A minibinder for an Actinomycetes CTP pyrophosphohydrolase

The site on this CTP pyrophosphohydrolase from Actinomycetes posed a problem of mixed chemistry. Acidic and basic side chains lay close together, many of them on loops, among aromatic rings and nonpolar patches. Covering such a surface strips water from charged groups, a cost that a binder must repay through new interactions.

Target sequence: MATPHVAAGALFVNHEGHVLLVRPTYKQHWDIPGGYVEPGESPRDACVREVREELGLDISVGPMLVVDWAPADNEGDKLLFIFDGGVLTIEQERAIRFLDGELAEWRHVDVDAMATHVPARLDRRIRAAVTARDQGHAAYAEHGVAVPRLVDR

Starting binder, 81 residues: GRQSSPALASRVFALLGRMKRARRAARGDPELYAGVQAALLALRRSFPDPTSDLSSEEKSSAPDQELLEAHERAFEDVLRQ

Predicted complex (target, then binder):
Amino acid sequence: MATPHVAAGALFVNHEGHVLLVRPTYKQHWDIPGGYVEPGESPRDACVREVREELGLDISVGPMLVVDWAPADNEGDKLLFIFDGGVLTIEQERAIRFLDGELAEWRHVDVDAMATHVPARLDRRIRAAVTARDQGHAAYAEHGVAVPRLVDR
Amino acid sequence: GRQSSPALASRVFALLGRMKRARRAARGDPELYAGVQAALLALRRSFPDPTSDLSSEEKSSAPDQELLEAHERAFEDVLRQ
Repeated sequence: MATPHVAAGALFVNHEGHVLLVRPTYKQHWDIPGGYVEPGESPRDACVREVREELGLDISVGPMLVVDWAPADNEGDKLLFIFDGGVLTIEQERAIRFLDGELAEWRHVDVDAMATHVPARLDRRIRAAVTARDQGHAAYAEHGVAVPRLVDR
Repeated sequence: GRQSSPALASRVFALLGRMKRARRAARGDPELYAGVQAALLALRRSFPDPTSDLSSEEKSSAPDQELLEAHERAFEDVLRQ
């Protein structure tokens, strides 16, 4: 029986189409806000909780944009969810606080500059989420590569 | 390649989860909160990503498991304060 670790993150995009990234205090690579799902918690509830804990924001999230099957040799099976966080207001951006000491900074990053901030697999996953948001369809991905939709006629 | 690494990763996740829950419970106790937070960050630095090469450099390594157990003991000591 497969028993993957499950993570959930939020995609926030500003009016210029730039993605909100956070930088953990314990590593150099950036990430989207999010974390691992805890026992008894849905991926969406984990996403909301992580946004509250990491950014200090009490907001709901929208639909799932991506589910990514992305195991690694050292981690085993892993499923990662990205939910639509929408667009933060200026007031919400100013209210961002790093309450638990795990994050050092946040930044809106252009998709074209994403590769200089995140590992390649996360870059692909974020791009899949942006595409899903723009198209209005959730995507299933493997290692950040979205499986194309079938077009039957 | 996958010897002990998935089992170690699962144990790191379990300890991290315990630490996060303890931190949430400690929000009314600033000294305990700070102690748990320090223990959590130390674990993160030792195992910054369960897929990190640092945690996998010794594939059958007792030092990685001993390091994890040391973090668990340090965390339990914080809870006893």

Every structure and every effect on binding described here came from computation, not from experiment. Each variant was built on the best design so far, called the parent, and compared with it. All mutations were in the binder.

1. The mutation S52->A removed the hydroxyl from a loop serine that had no consistent contact with the target. With it introduced, predicted binding held steady. A52 formed a backbone hydrogen bond to target E75, an interaction that requires no particular side chain and brought no evident advantage. The starting design remained the parent.

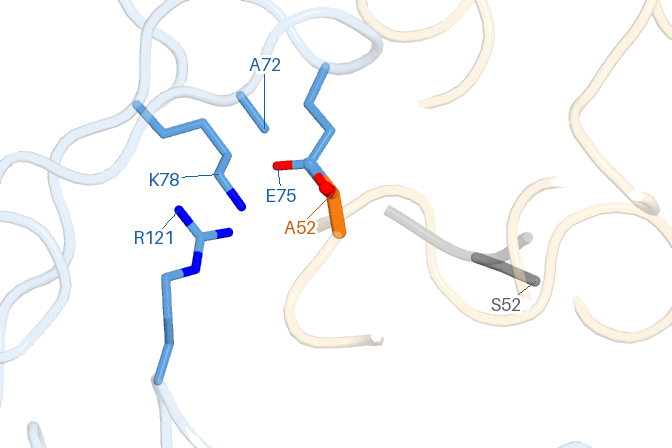
S52->A near target A72, E75, K78 and R121, with the old binder laid onto the new pose, the old side chain gray, the new one orange and target residues blue. Dashes in these pictures mark polar contacts in a single prediction; only those that persist from model to model count as bonds in the text.

2. S5->Q lengthened a polar residue in the first helix that had rested against target N74. The modeled interface afterward was plausibly as stable as before. Q5 only grazed target D73 and N74, while binder Y33 gained a hydrogen bond to target D100. These small changes may have offset each other, and the mutation was not kept.

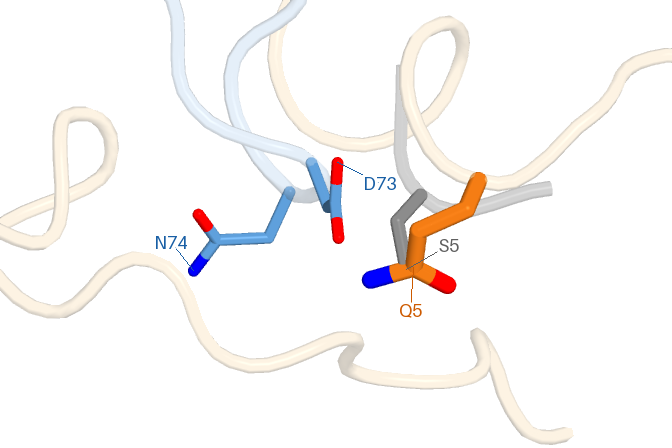
S5->Q beside target D73 and N74.

3. Q37->A and L41->P changed the second helix, where Q37 had packed against target D100 and hydrogen-bonded to its backbone, and L41 had lain against target E102. When the pair was modeled, the complex was destabilized. The variant could not be placed reliably on the target and was dropped. Proline lacks the amide hydrogen that a helix relies on, so P41 was a reasonable suspect, although its effect could not be separated from that of A37.

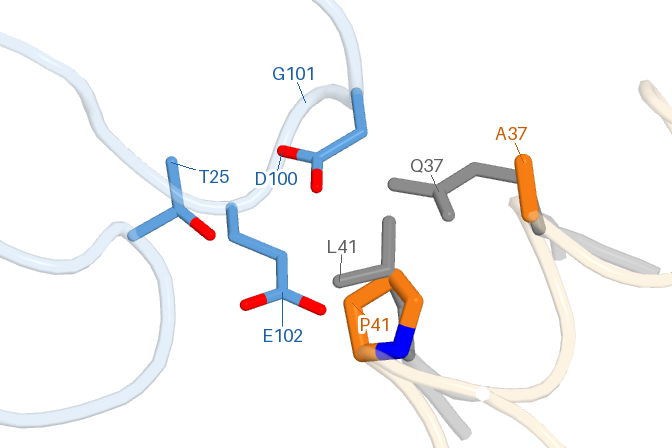
Q37->A and L41->P with target T25, D100, G101 and E102.

4. The binder was altered by R23->I in the first helix and R44->V in the second. R23 had formed salt bridges with target D100 and E102, and R44 had paired with that same E102 while leaning on target Y26. The predicted grip was greatly loosened, and no trustworthy pose emerged. Short, branched hydrocarbons have neither the reach nor the charge of arginine, which probably left the acidic loop without partners. Both arginines were retained.

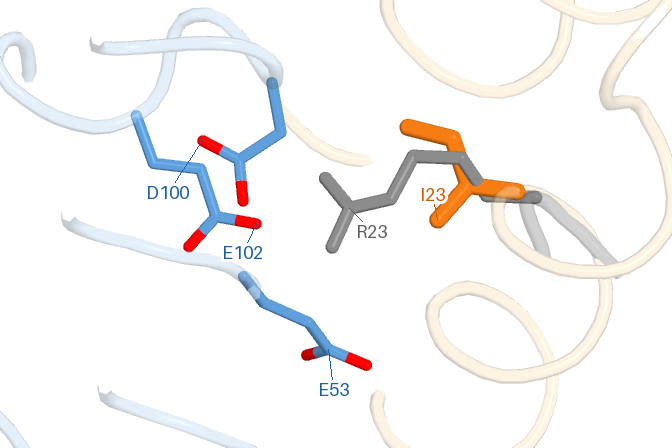
R23->I near target E53, D100 and E102, with the variant laid onto the parent's pose.

5. F13->I replaced an aromatic ring in the first helix that had touched target H5, Y36 and E75. This variant's computed grip was far tighter than before. I13 kept the packing against target H5 and Y36 but left E75. Elsewhere, binder L41 reached target G101, and binder T51 gained packing and a backbone hydrogen bond with target K78. The smaller side chain may have let the binder settle more closely while preserving the nonpolar contact. This variant became the parent.

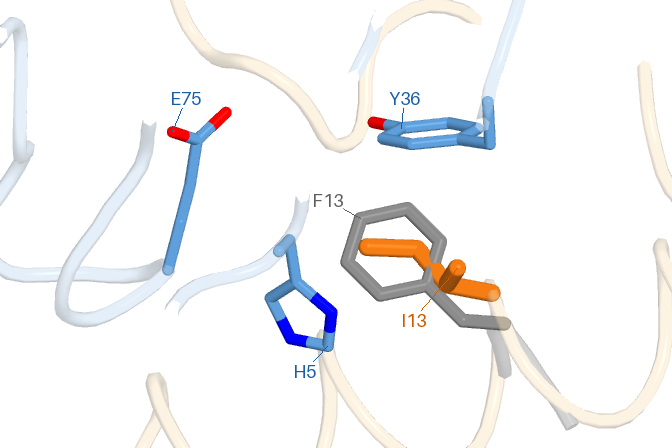
F13->I among target H5, Y36 and E75.

6. S5->Q was tried on the new parent, in which S5 still lay against target N74. Introducing it left expected binding about the same. Q5 merely brushed that asparagine, and binder T51 lost its packing against target Y36. In both backgrounds, the longer side chain apparently found nothing useful to hold, so serine stayed.

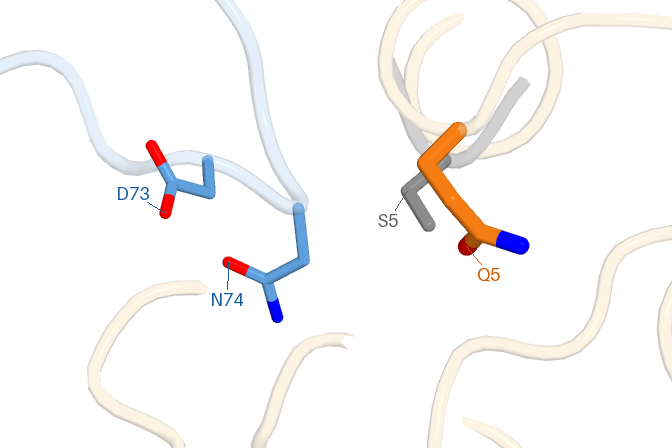
S5->Q in the I13 background, beside target D73 and N74.

7. P50->N and T51->W changed neighbors in the loop after the second helix. P50 had skimmed target Y36 and E75, while T51 had packed against target Y36 and K78 and made backbone hydrogen bonds to E75 and K78. The predicted interface was plausibly no more or less stable. N50 hydrogen-bonded to target K27, and W51 lay on target N74. Binder K20 and R45 gained contacts, but binder S52, D53 and L54 lost theirs with target R121, R125 and P119, respectively. The exchange seemed roughly even and was not carried forward.

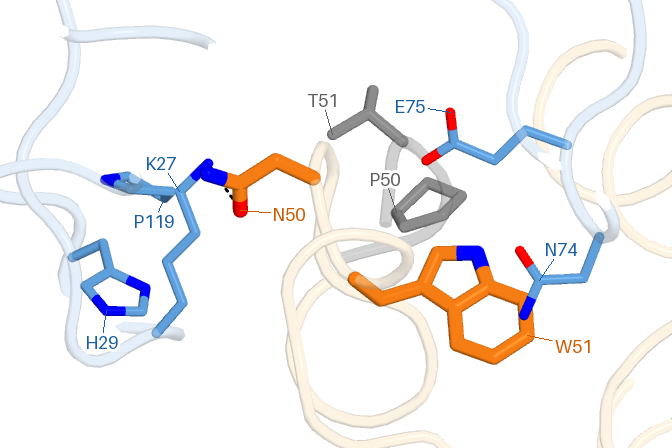
P50->N and T51->W with target K27, H29, N74, E75 and P119, the old binder laid onto the new pose.

8. P6->V replaced a first-helix proline that had packed against target N74, and K59->R replaced a loop lysine that had scarcely reached the same residue. When they were modeled, the stability of the complex was essentially unaffected. V6 rested on target G76, and R59 had no lasting partner. One small packing contact had apparently substituted for another, and the parent stood.

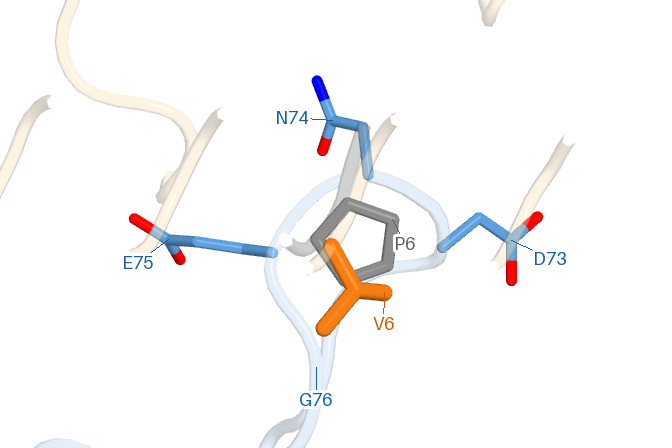
P6->V beside target D73, N74, E75 and G76.

9. The binder was altered by T51->S, which took a methyl group from the loop residue lying against target Y36 and K78. Its predicted grip stayed as it was. S51 retained the backbone hydrogen bond to target E75 but lost the packing and the bond to K78. This suggested that those contacts contributed little, even though some had appeared alongside the large gain from I13. Threonine was retained.

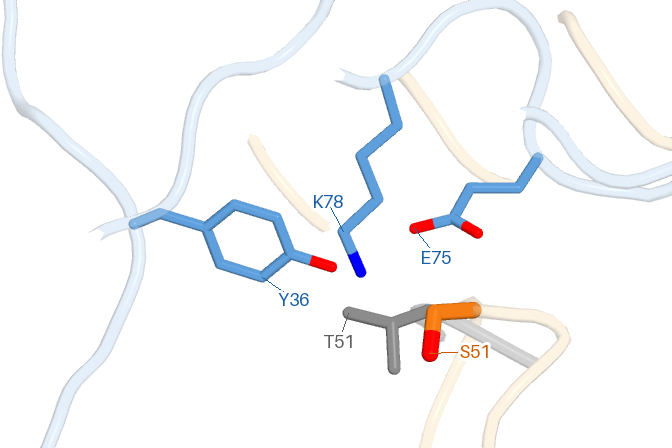
T51->S with target Y36, E75 and K78.

10. Q37->G removed the second-helix side chain that had hydrogen-bonded to the backbone of target D100, and S61->P changed a loop serine with no regular target contact. The variant's predicted grip was far tighter than the parent's. G37 made no stable contact and P61 only grazed target N74, but the pose shifted. Binder R44 gained a hydrogen bond to target Y26, binder R45 packed against that ring, and binder P50 made a backbone hydrogen bond to target Y36. Binder T51 let go of target Y36 and K78. The benefit probably came from this reseating, though neither mutation could be credited alone. Both entered the new parent.

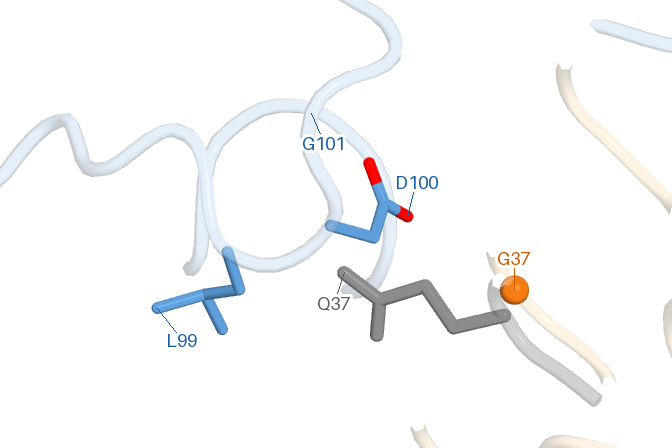
Q37->G near target L99, D100 and G101.

11. L41->F enlarged a second-helix residue that had packed against target G101 and E102, while S55->P replaced a loop serine hydrogen-bonded to target K27 and D31. With both introduced, predicted binding was much looser. F41 made only glancing contact with target T25 and Y26, and P55 held nothing consistently. Binder L40, D53 and L54 also lost packing, although K59 gained some. Proline offers neither a hydroxyl nor an amide hydrogen, and phenylalanine may have been too bulky, so either could have been responsible. The pair was discarded.

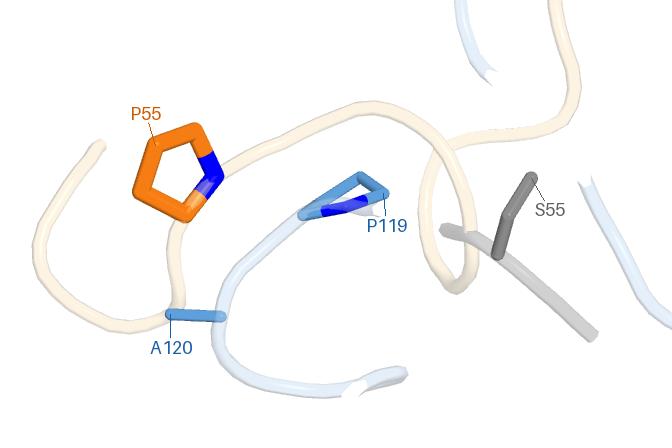
S55->P near target P119 and A120, with the old binder laid onto the new pose.

12. R21->N shortened a first-helix residue that had rested on target E38, and S55->K again replaced the serine bound to target K27 and D31. The modeled interface was plausibly far less stable. N21 hardly reached target E38, and K55 found no regular partner. The pose moved, costing the hydrogen bonds from binder R44 and P50 to target Y26 and Y36. A long, positive lysine probably suited the space beside target K27 poorly, but losing R21 may also have mattered. Neither mutation was kept.

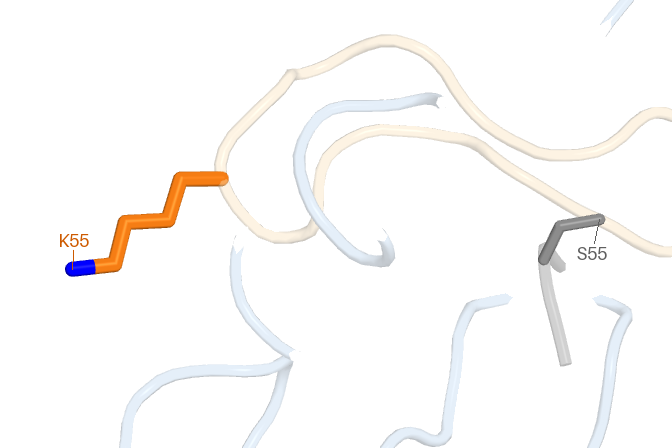
S55->K with the old binder laid onto the new pose and no target residue near enough to draw.

13. I13->L changed the branching of the first-helix residue on target H5 and Y36. Its companion, L54->T, replaced a loop leucine that had nestled against target G9, I32, G34 and L80, with a backbone hydrogen bond to R125. When the two were modeled, the complex was strongly destabilized. L13 kept the same partners, whereas T54 disengaged, the pose shifted, and binder P50, S52 and D53 lost contacts. The likelier cause was that the small, polar threonine could not fill a nonpolar pocket, although it was not tested alone. The parent was unchanged.

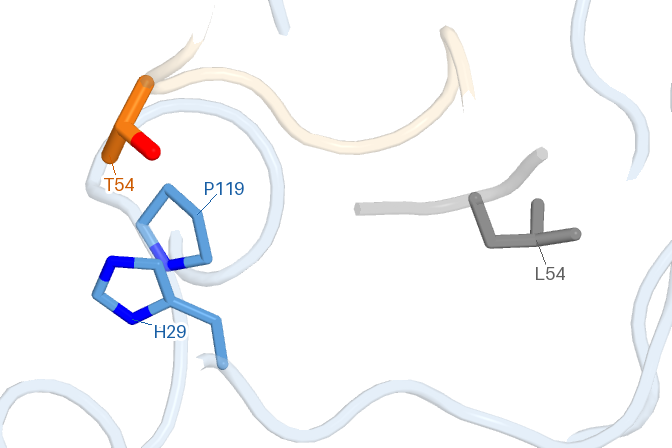
L54->T near target H29 and P119, with the old binder laid onto the new pose.

14. The binder was altered by A62->P, at a loop position in faint contact with target N74. Its computed grip was thereby loosened. P62 touched that residue just as faintly, but binder S60 lost its packing against target E75. Binder D53 also moved away from the like charge of target E54, which would ordinarily help. Proline may have constrained the nearby backbone unfavorably, and alanine stayed.

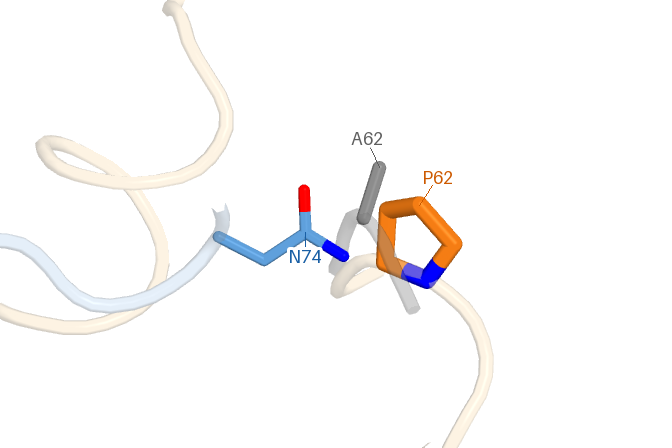
A62->P beside target N74.

15. R45->W placed a large aromatic ring in the second helix, where arginine had lain against target Y26. This variant's predicted grip was looser than before, and it was set aside. W45 packed against target T25 and Y26, and binder P6 gained contact with target N74, but binder L54 lost its packing against target L80. The added bulk may have disturbed the seating of that leucine.

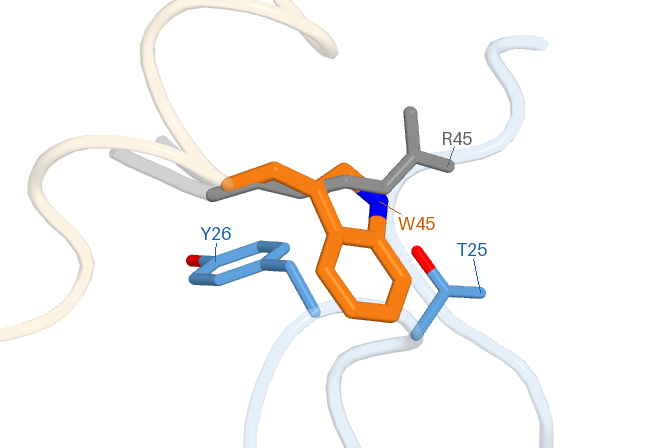
R45->W with target T25 and Y26.

16. G37->N restored a side chain at a second-helix position that had been without a steady partner. D53->P replaced a loop aspartate that had packed against target G35 while sitting near the negative charge of target E54. Introducing both gave tighter predicted binding. N37 packed against target D100 and hydrogen-bonded to its backbone, and P53 lay across target A7, G35 and Y36. Binder K20 gained a salt bridge to target E53 and binder Y33 engaged target D100, while binder L41, S52 and S55 gave up some contact. Relief of charge repulsion, broader nonpolar packing and the restored hydrogen bond could all have contributed. This variant became the parent.

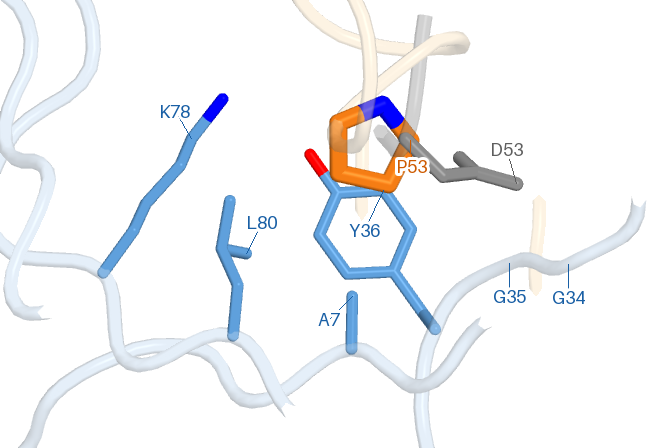
D53->P among target A7, G34, G35, Y36, K78 and L80.

17. P48->I and P61->A removed two loop prolines, the first resting on target K27 and the second just brushing target N74. The computed interface was plausibly as stable as before. I48 and A61 reproduced those contacts, with scattered gains and losses elsewhere. Neither proline ring seemed essential in this background, but the variant did not displace the parent.

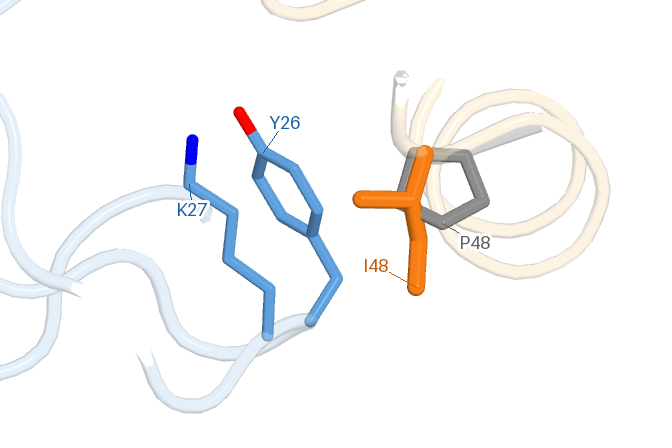
P48->I beside target Y26 and K27.

18. P6->V and A62->P were combined. In the first helix, P6 had skimmed the target loop from D73 to G76, while the binder's loop residue A62 had grazed target N74. When the pair was modeled, the complex was about as stable as before. V6 packed against target E75 and G76, and P62 against target N74, but binder E57 lost hydrogen bonds to the backbone of target A120 and R121. The gains and losses may have balanced, and the parent was kept.

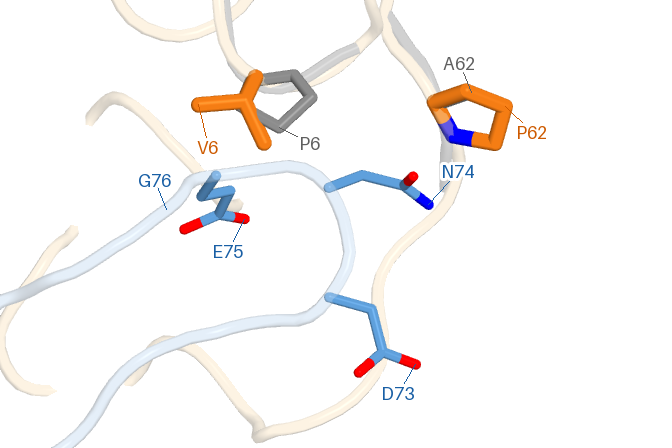
P6->V and A62->P with target D73, N74, E75 and G76.

The best design overall was variant 16, which was predicted to bind far better than the start. It differed from the starting binder by F13->I, Q37->N, D53->P and S61->P.

Final sequence: GRQSSPALASRVIALLGRMKRARRAARGDPELYAGVNAALLALRRSFPDPTSPLSSEEKSPAPDQELLEAHERAFEDVLRQ

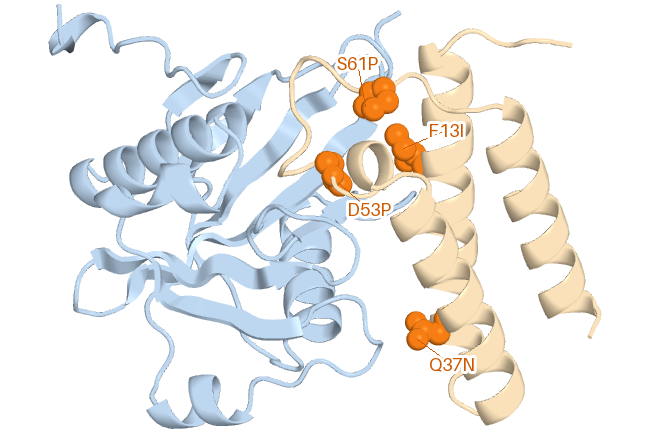
The final complex, with the target pale blue, the binder pale orange and the side chains that differ from the start as orange spheres.

The predictions favored a binder that combined compact nonpolar side chains with well-placed charges. Isoleucine at binder position 13 suited target H5 and Y36 much better than phenylalanine, the only improvement traced to a single mutation. In the binder's loop, the favored arrangement had proline at 53 against target A7, G35 and Y36, leucine at 54 in the pocket lined by target I32 and L80, and a small hydrogen-bonding serine at 55 beside target K27 and D31. On the helices, binder R23 and R44 met the acidic loop bearing target D100 and E102, while binder K20 and R24 faced target E38, E50 and E53. Asparagine at binder position 37 reached the backbone of target D100, although a design with glycine there also fared well.

The predictions disfavored tryptophan at binder position 45 and, as a lone mutation, proline at 62. With less certainty, because the mutations came in pairs, they also argued against removing R23 and R44 together, replacing L54 with a small polar residue, putting proline or lysine at 55, or putting proline or a large ring at 41. Binder positions 5, 6, 48, 50, 51, 52, 59 and 61 each tolerated substitution with little predicted effect.